Designing a nanobody against the sulfur carrier protein ThiS

The target, ThiS from Bacillales: MKMTVNGREVDVPENVRTVRDLLDHFGLNKDLAIVELNQSILDKTTRDDQKLANGDRVEIVQFVGGG

The starting binder, a 121-residue nanobody: QWQLVESGGGLVQAGGSLRLSCTASGRTSSIYLMGWYRQTAGNEREWVAFIAGKDYTIYADSVKGRFTISRDNAKNTVYLQMNSLKPEDTAVYYCARIDPGSLLSENYYYWGQGTPVTVSS

The predicted pose of the binder on its target:
Amino acid sequence: MKMTVNGREVDVPENVRTVRDLLDHFGLNKDLAIVELNQSILDKTTRDDQKLANGDRVEIVQFVGGG
Amino acid sequence: QWQLVESGGGLVQAGGSLRLSCTASGRTSSIYLMGWYRQTAGNEREWVAFIAGKDYTIYADSVKGRFTISRDNAKNTVYLQMNSLKPEDTAVYYCARIDPGSLLSENYYYWGQGTPVTVSS
Repeated sequence: MKMTVNGREVDVPENVRTVRDLLDHFGLNKDLAIVELNQSILDKTTRDDQKLANGDRVEIVQFVGGG
Repeated sequence: QWQLVESGGGLVQAGGSLRLSCTASGRTSSIYLMGWYRQTAGNEREWVAFIAGKDYTIYADSVKGRFTISRDNAKNTVYLQMNSLKPEDTAVYYCARIDPGSLLSENYYYWGQGTPVTVSS
């Protein structure tokens, strides 16, 4: 499956099917990430189950620090 | 280039309120976070609140229900309304902008100068 992540084309395994799978694929901390899918910021309560499709445009912002 | 200009810090008694402002200059065309970190002496900076897009907000548990972050897009200004302040809220508050990195391993962070907030008991 091919998509754009933070302005770069990426090719992910076929078992990467949801936003949860994508965050796990990149090793990101889901509690510290905000995801925009196709110009829509995903709500944190429904984000992880959002399905991905070939050609999707994803922007991810991860922040750090104790909080 | 990005410049973040903060204001609104000061001394206040417990139970009081302050409103911090952060005005950014520069351009953007992608998702980013604007918000606030705070730091006490001898400790790491900790995030407080962030806003993304028009009105997507997140808060640290220690400030939920007491602090409100908002944005005035016409003025490129982010506000932190701090109510019911406690001595524990005493810190230097830093405005921050966080832009996504292309490799996802590291974001670009832009910081204000810091504005001190003291909450007396």

The site spans the target's strand residues Ile34, Glu36, Glu59 and Val61, loops carrying Asn6 and Ile41, helical Phe26, and the tail from Phe63 to Gly67. The binder's CDR1 and CDR2 loops meet the strands, Ile41 and Phe63, its CDR3 reaches Asn6 and Phe26, and its framework helps hold the tail. Numbering is sequential along each chain and follows no antibody scheme. All structures and binding outcomes here come from computation, not measurement.

Each trial modifies the reference, the best design so far.

Q: What does Ser102→Pro in CDR3 do to the starting binder?

A: Predicted binding is essentially unchanged, and the substitution is not kept. Proline rests against the target's Arg8, which serine only grazes, and binder Ile58 gains contact with target Ile34, without evident benefit.

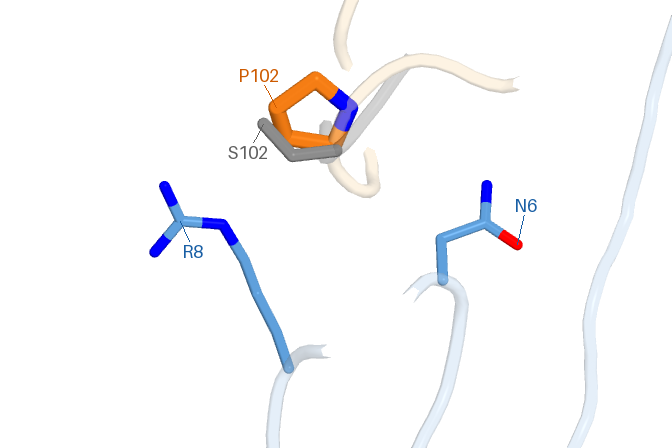
Ser102→Pro near target Asn6 and Arg8, with the old side chain gray, the new one orange and target residues blue. Throughout, dashed lines are the polar contacts of just the one model drawn; the discussion ignores those that don't recur across predictions.

Q: How do Leu33→Phe, Gly53→Lys, Tyr56→Phe and Leu104→Pro fare together?

A: Predicted binding is reduced. In the reference, Leu33 covers the target's Ile34, Val61 and Phe63, Tyr56 hydrogen-bonds to its Lys44 backbone, and Leu104 meets its Val5, Asn6 and Phe26. The variant cannot be placed reliably, so the responsible substitution is unknown.

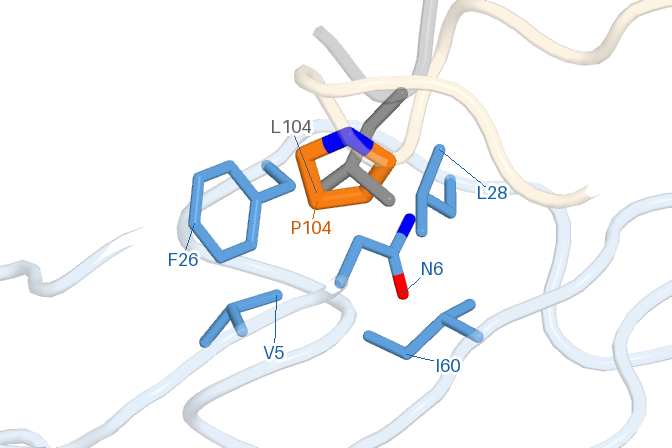
Leu104→Pro among target Val5, Asn6, Phe26, Leu28 and Ile60.

Q: What follows from Gly53→Glu, Ser102→Glu, Asn107→Trp and Tyr109→Met?

A: The design comes out behind in the prediction. Binder Asn107 and Tyr109 hydrogen-bond to the target backbone at Gln62 and Val64, respectively. Their more hydrophobic replacements may forfeit those bonds, though the new pose is too uncertain to tell.

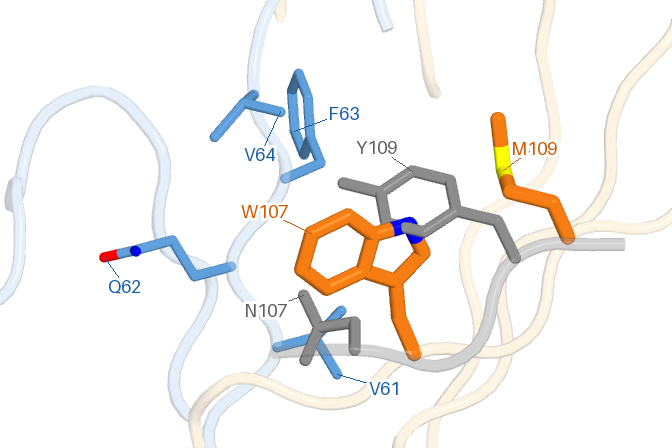
Asn107→Trp and Tyr109→Met beside target Val61 through Val64.

Q: What does Tyr56→Leu in CDR2 do alone?

A: Predicted affinity falls. Besides its hydrogen bond, tyrosine lies against the target's Ile34 and Ile41. Leucine is hydrophobic but has neither ring nor hydroxyl, so one or both probably matter, although no dependable pose confirms this.

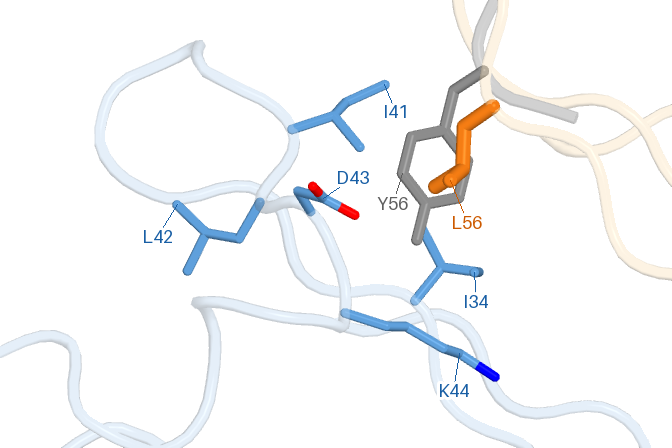
Tyr56→Leu near target Ile34, Ile41 and Lys44.

Q: And Ala52→Arg, Tyr56→Thr, Gly101→Asn and Ser102→Arg?

A: Predicted binding is reduced, and the binder's placement is uncertain. Losing Tyr56 may be enough to explain this. Arginine could also crowd the spot where little Ala52 brushes the target's Ile34 and Ile41.

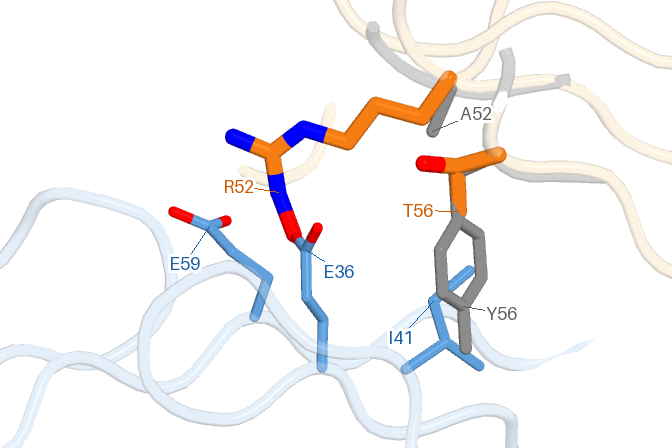
Tyr56→Thr and Ala52→Arg near target Glu36, Ile41 and Glu59, with the old binder overlaid on the new pose.

Q: What comes of Tyr32→Ala, Ala52→Ser, Asn107→Gln and Tyr109→Arg?

A: Predicted affinity falls, leaving the starting design as the reference. Binder Tyr32 and Ala52 have little contact to lose. Gln107 and Arg109 can still donate hydrogen bonds, but their different reach may miss the target backbone. No trustworthy pose is available to check.

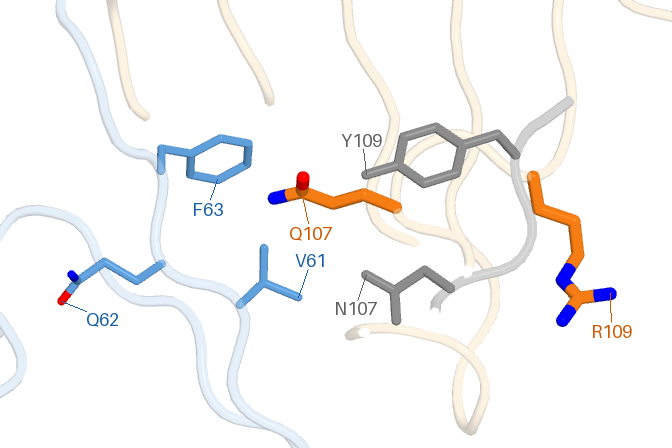
Asn107→Gln and Tyr109→Arg near target Val61, Gln62 and Phe63, with the old binder overlaid on the new pose.

Q: How does the binder respond to Gly101→Ser, Ser102→Pro, Leu103→Ser and Ser105→Gly?

A: Predicted binding is about the same, so the reference stays. Ser101 preserves the bond to target Asn6, which uses the binder's backbone, and Pro102 leans on target Arg8. Binder positions 103 and 105 make glancing contact at most, before or after.

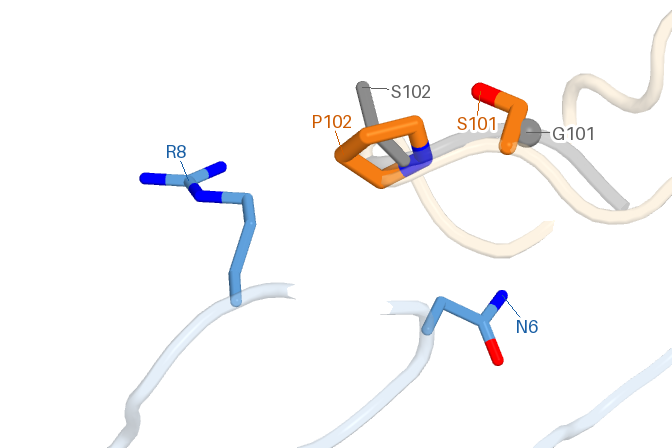
Ser102→Pro and Gly101→Ser beside target Asn6 and Arg8.

Q: What happens with Ile31→Phe, Ser102→Pro, Asn107→Ala and Tyr109→His?

A: The modelled interface improves, and all four enter the reference. Phe31 keeps isoleucine's contacts with target Glu36, Ile41, Glu59 and Val61 and also reaches Ile34. His109 retains the bond to the target's Val64 backbone while settling against its Phe63 and Val64. Ala107 gives up the bond to target Gln62, and Pro102 only skims target Arg8.

Elsewhere, binder Tyr37, Ile58 and Leu104 gain packing with target Val64, Ile34 and Leu28, respectively, while binder Trp47 loses target Gly67. Broader hydrophobic coverage plausibly explains the gain, but no single substitution can be credited.

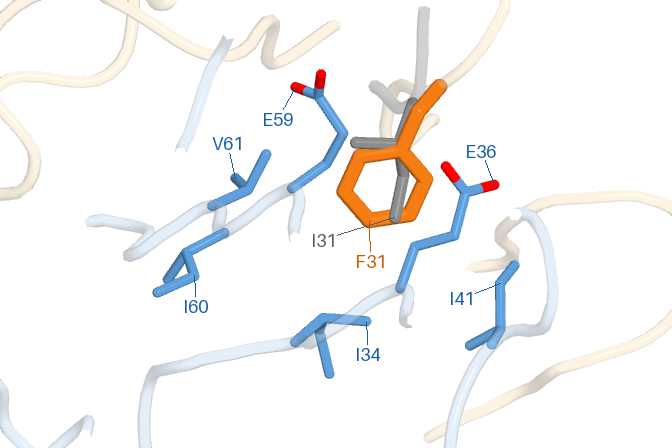
Ile31→Phe among target Ile34, Glu36, Ile41, Glu59 and Val61.

Q: Where do Phe31→Val, Phe50→Met, Gly53→Tyr and Leu104→Thr lead?

A: The modelled interface deteriorates. Val31 keeps only target Glu59, and Thr104 loses steady contact, though Met50 still meets target Phe63. Binder Tyr53 gains a hydrogen bond and Lys54 a salt bridge, both with target Glu36, yet these polar links apparently cannot replace the lost packing.

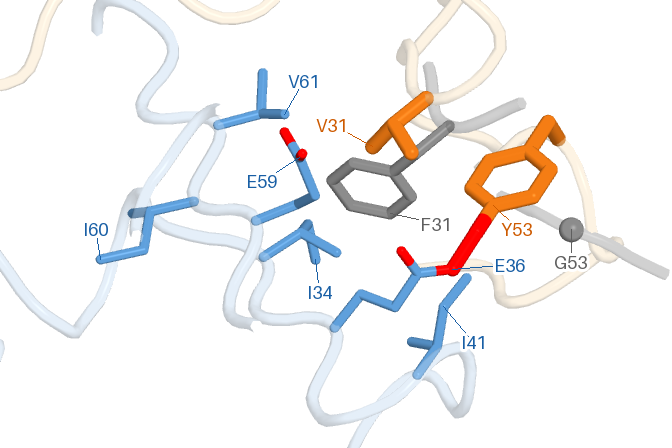
Phe31→Val and Gly53→Tyr near target Ile34, Glu36, Ile41 and Glu59.

Q: What about Tyr56→Met, Pro102→Asp, Ser105→Met and Ala107→Tyr?

A: Predicted affinity falls sharply, with no reliable pose. The Tyr56 ring no longer covers target Ile34 and Ile41. The other three positions touch the target only lightly in the reference, but added charge or bulk there may contribute.

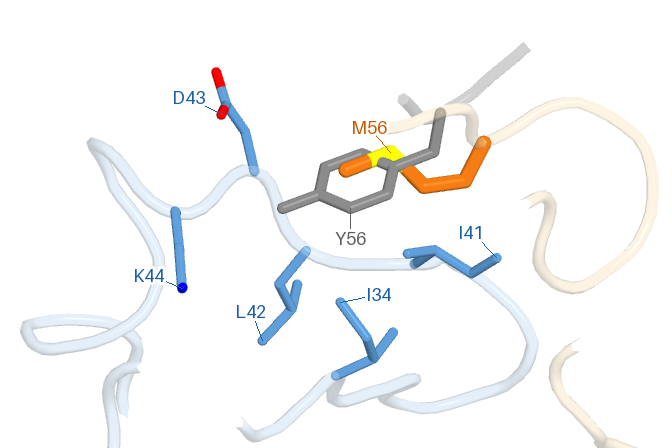
Tyr56→Met near target Ile34, Ile41 and Asp43.

Q: What does Gly101→Ser do by itself?

A: Predicted binding is improved, and Ser101 is carried forward. Its backbone bond to target Asn6 persists, and neighbouring Pro102 now rests on target Arg8. Serine may steady the loop, being less flexible than glycine. Any such benefit seems to depend on context, since an earlier trial containing Ser101 and Pro102 comes out level.

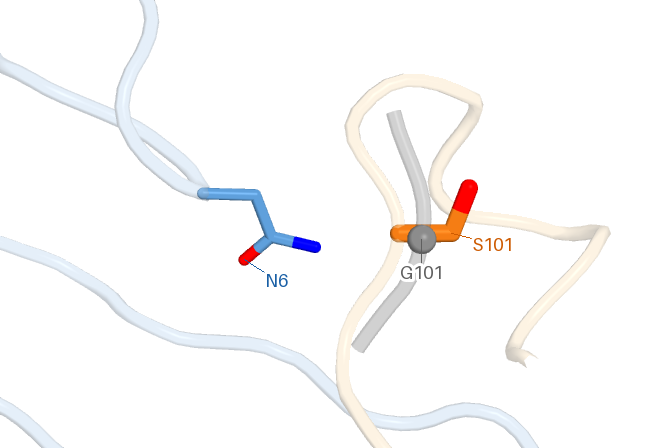
Gly101→Ser beside target Asn6.

Q: How do Phe31→Trp, Gly53→His, Tyr56→Leu and Ser105→Asp compare with this reference?

A: They come out far behind in the prediction. Trp31 makes no lasting contact, perhaps because it is too large to seat. Leu56 keeps target Ile41 but loses Ile34 and Asp43, and binder Leu33 parts from target Val61 and Phe63. His53 gains packing on target Ile41, evidently too little to compensate.

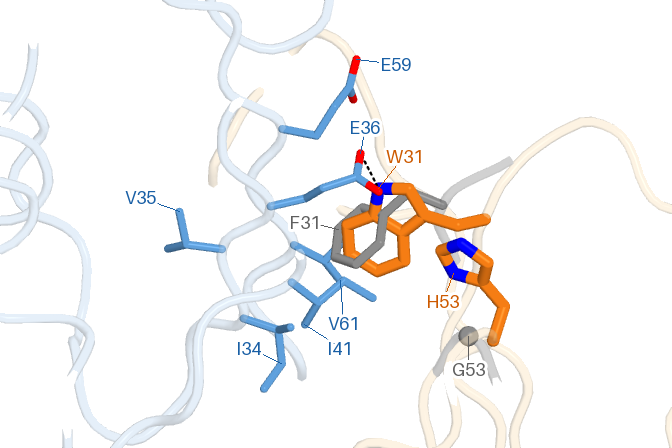
Phe31→Trp and Gly53→His near target Ile34, Glu36, Ile41 and Val61.

Q: What results from Phe31→His, Leu33→Val, Tyr56→Phe and Leu104→Phe?

A: Predicted binding is greatly reduced. All four original side chains sit on hydrophobic target residues. Histidine adds polarity, valine shortens the reach, Phe56 lacks the hydroxyl and Phe104 adds bulk, but without a credible pose their effects cannot be separated.

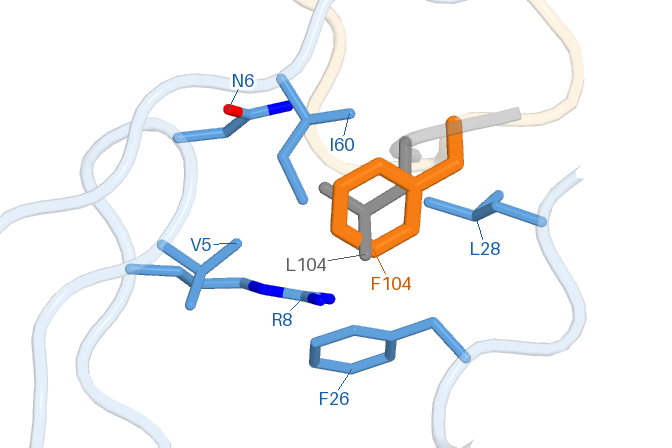
Leu104→Phe among target Val5, Asn6, Phe26 and Leu28.

Q: What is the effect of Pro100→Trp in CDR3?

A: Predicted affinity falls steeply, and the binder's position becomes uncertain. Proline fits against target Val61 and restricts the loop's backbone. Tryptophan probably needs more room than is available, and it also removes that restraint.

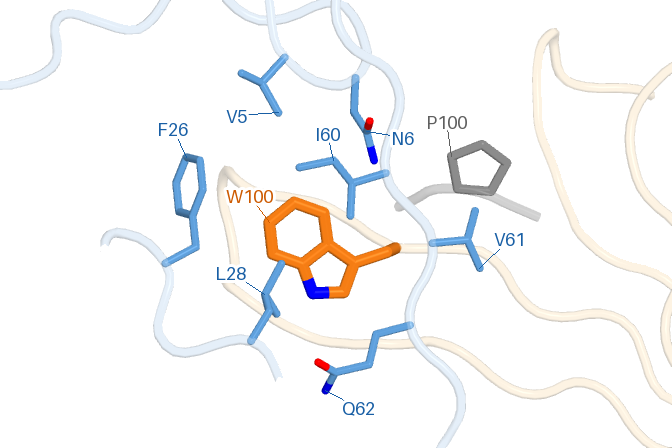
Pro100→Trp near target Asn6, Ile60, Val61 and Gln62.

Q: And Phe31→Arg in CDR1?

A: The modelled interface deteriorates markedly. Although target Glu36 and Glu59 offer opposite charges, arginine forms no steady contact. This suggests that the position depends on covering the target's hydrophobic Ile34, Ile41 and Val61, a task ill suited to a flexible, charged side chain.

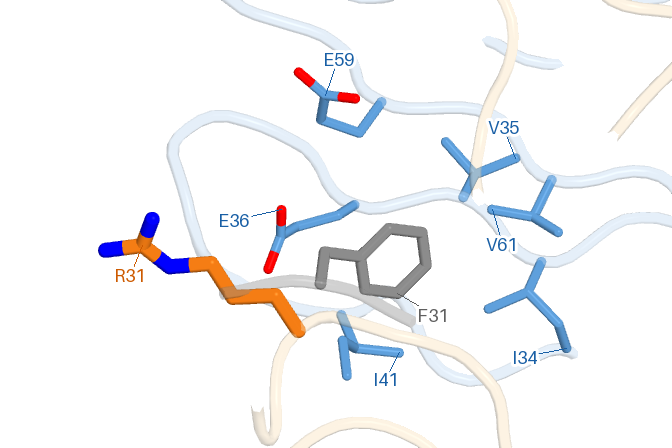
Phe31→Arg among target Ile34, Glu36, Ile41, Glu59 and Val61.

Q: What do Leu103→Ile and Leu104→Pro do together?

A: Predicted affinity rises, and both are kept. Neither side chain at 103 holds contact with the target. Pro104 keeps target Phe26 and Leu28 and trades Val5 and Asn6 for Ile60. Its compact ring may suit this hydrophobic patch while stiffening CDR3, though the trial does not isolate it. Pro104 also appears in an earlier losing combination, where its companions or the different reference may be responsible.

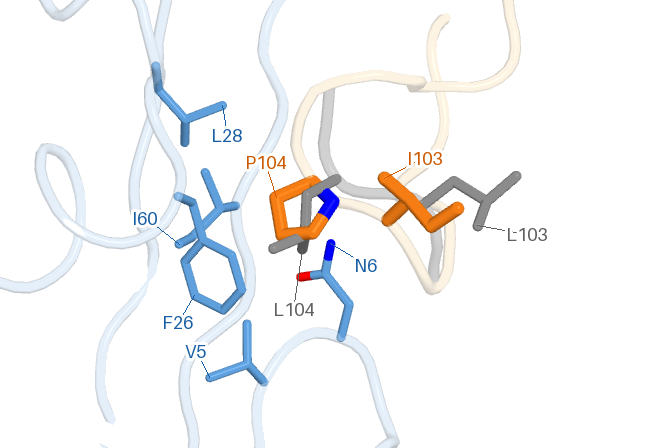
Leu104→Pro and Leu103→Ile near target Phe26, Leu28 and Ile60.

The best design carries Ile31→Phe, Gly101→Ser, Ser102→Pro, Leu103→Ile, Leu104→Pro, Asn107→Ala and Tyr109→His. It comes out far ahead of the start in the prediction, with a confidently modelled interface.

Its sequence: QWQLVESGGGLVQAGGSLRLSCTASGRTSSFYLMGWYRQTAGNEREWVAFIAGKDYTIYADSVKGRFTISRDNAKNTVYLQMNSLKPEDTAVYYCARIDPSPIPSEAYHYWGQGTPVTVSS

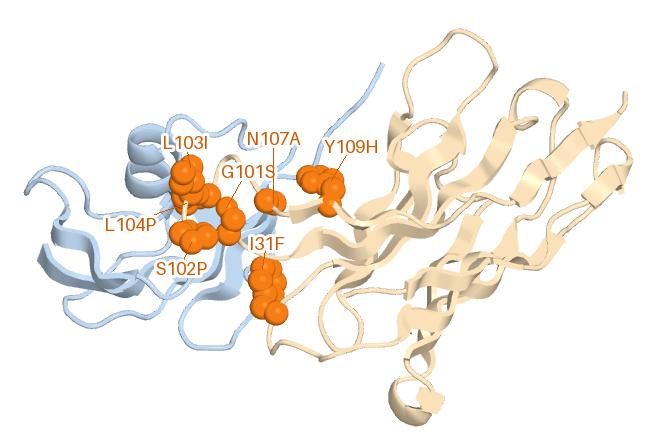
The final complex, with the target pale blue, the binder pale orange and side chains that differ from the start as orange spheres.

Against ThiS, the predictions favor well-fitted hydrophobic coverage of the target's Ile34, Ile41, Val61 and Phe63. The binder supplies it through Phe31, Leu33 and Tyr56, supported by Phe50, Ile58 and Ile98. Along the target's tail, they favor rings that combine packing with hydrogen bonds to its backbone, as binder Tyr37 and His109 do, while Trp47 packs there and bonds through its own backbone.

In CDR3, the predictions favor compact residues: Pro100 on target Val61, Ser101 bonding through its backbone to target Asn6, Pro102 on target Arg8, and Pro104 on target Phe26, Leu28 and Ile60.

Single substitutions argue against arginine at binder position 31, leucine at 56 and tryptophan at 100. Combined trials suggest, less firmly, avoiding valine, histidine or tryptophan at 31, any other replacement of Tyr56, and trading hydrophobic packing for polar links to the target's Glu36.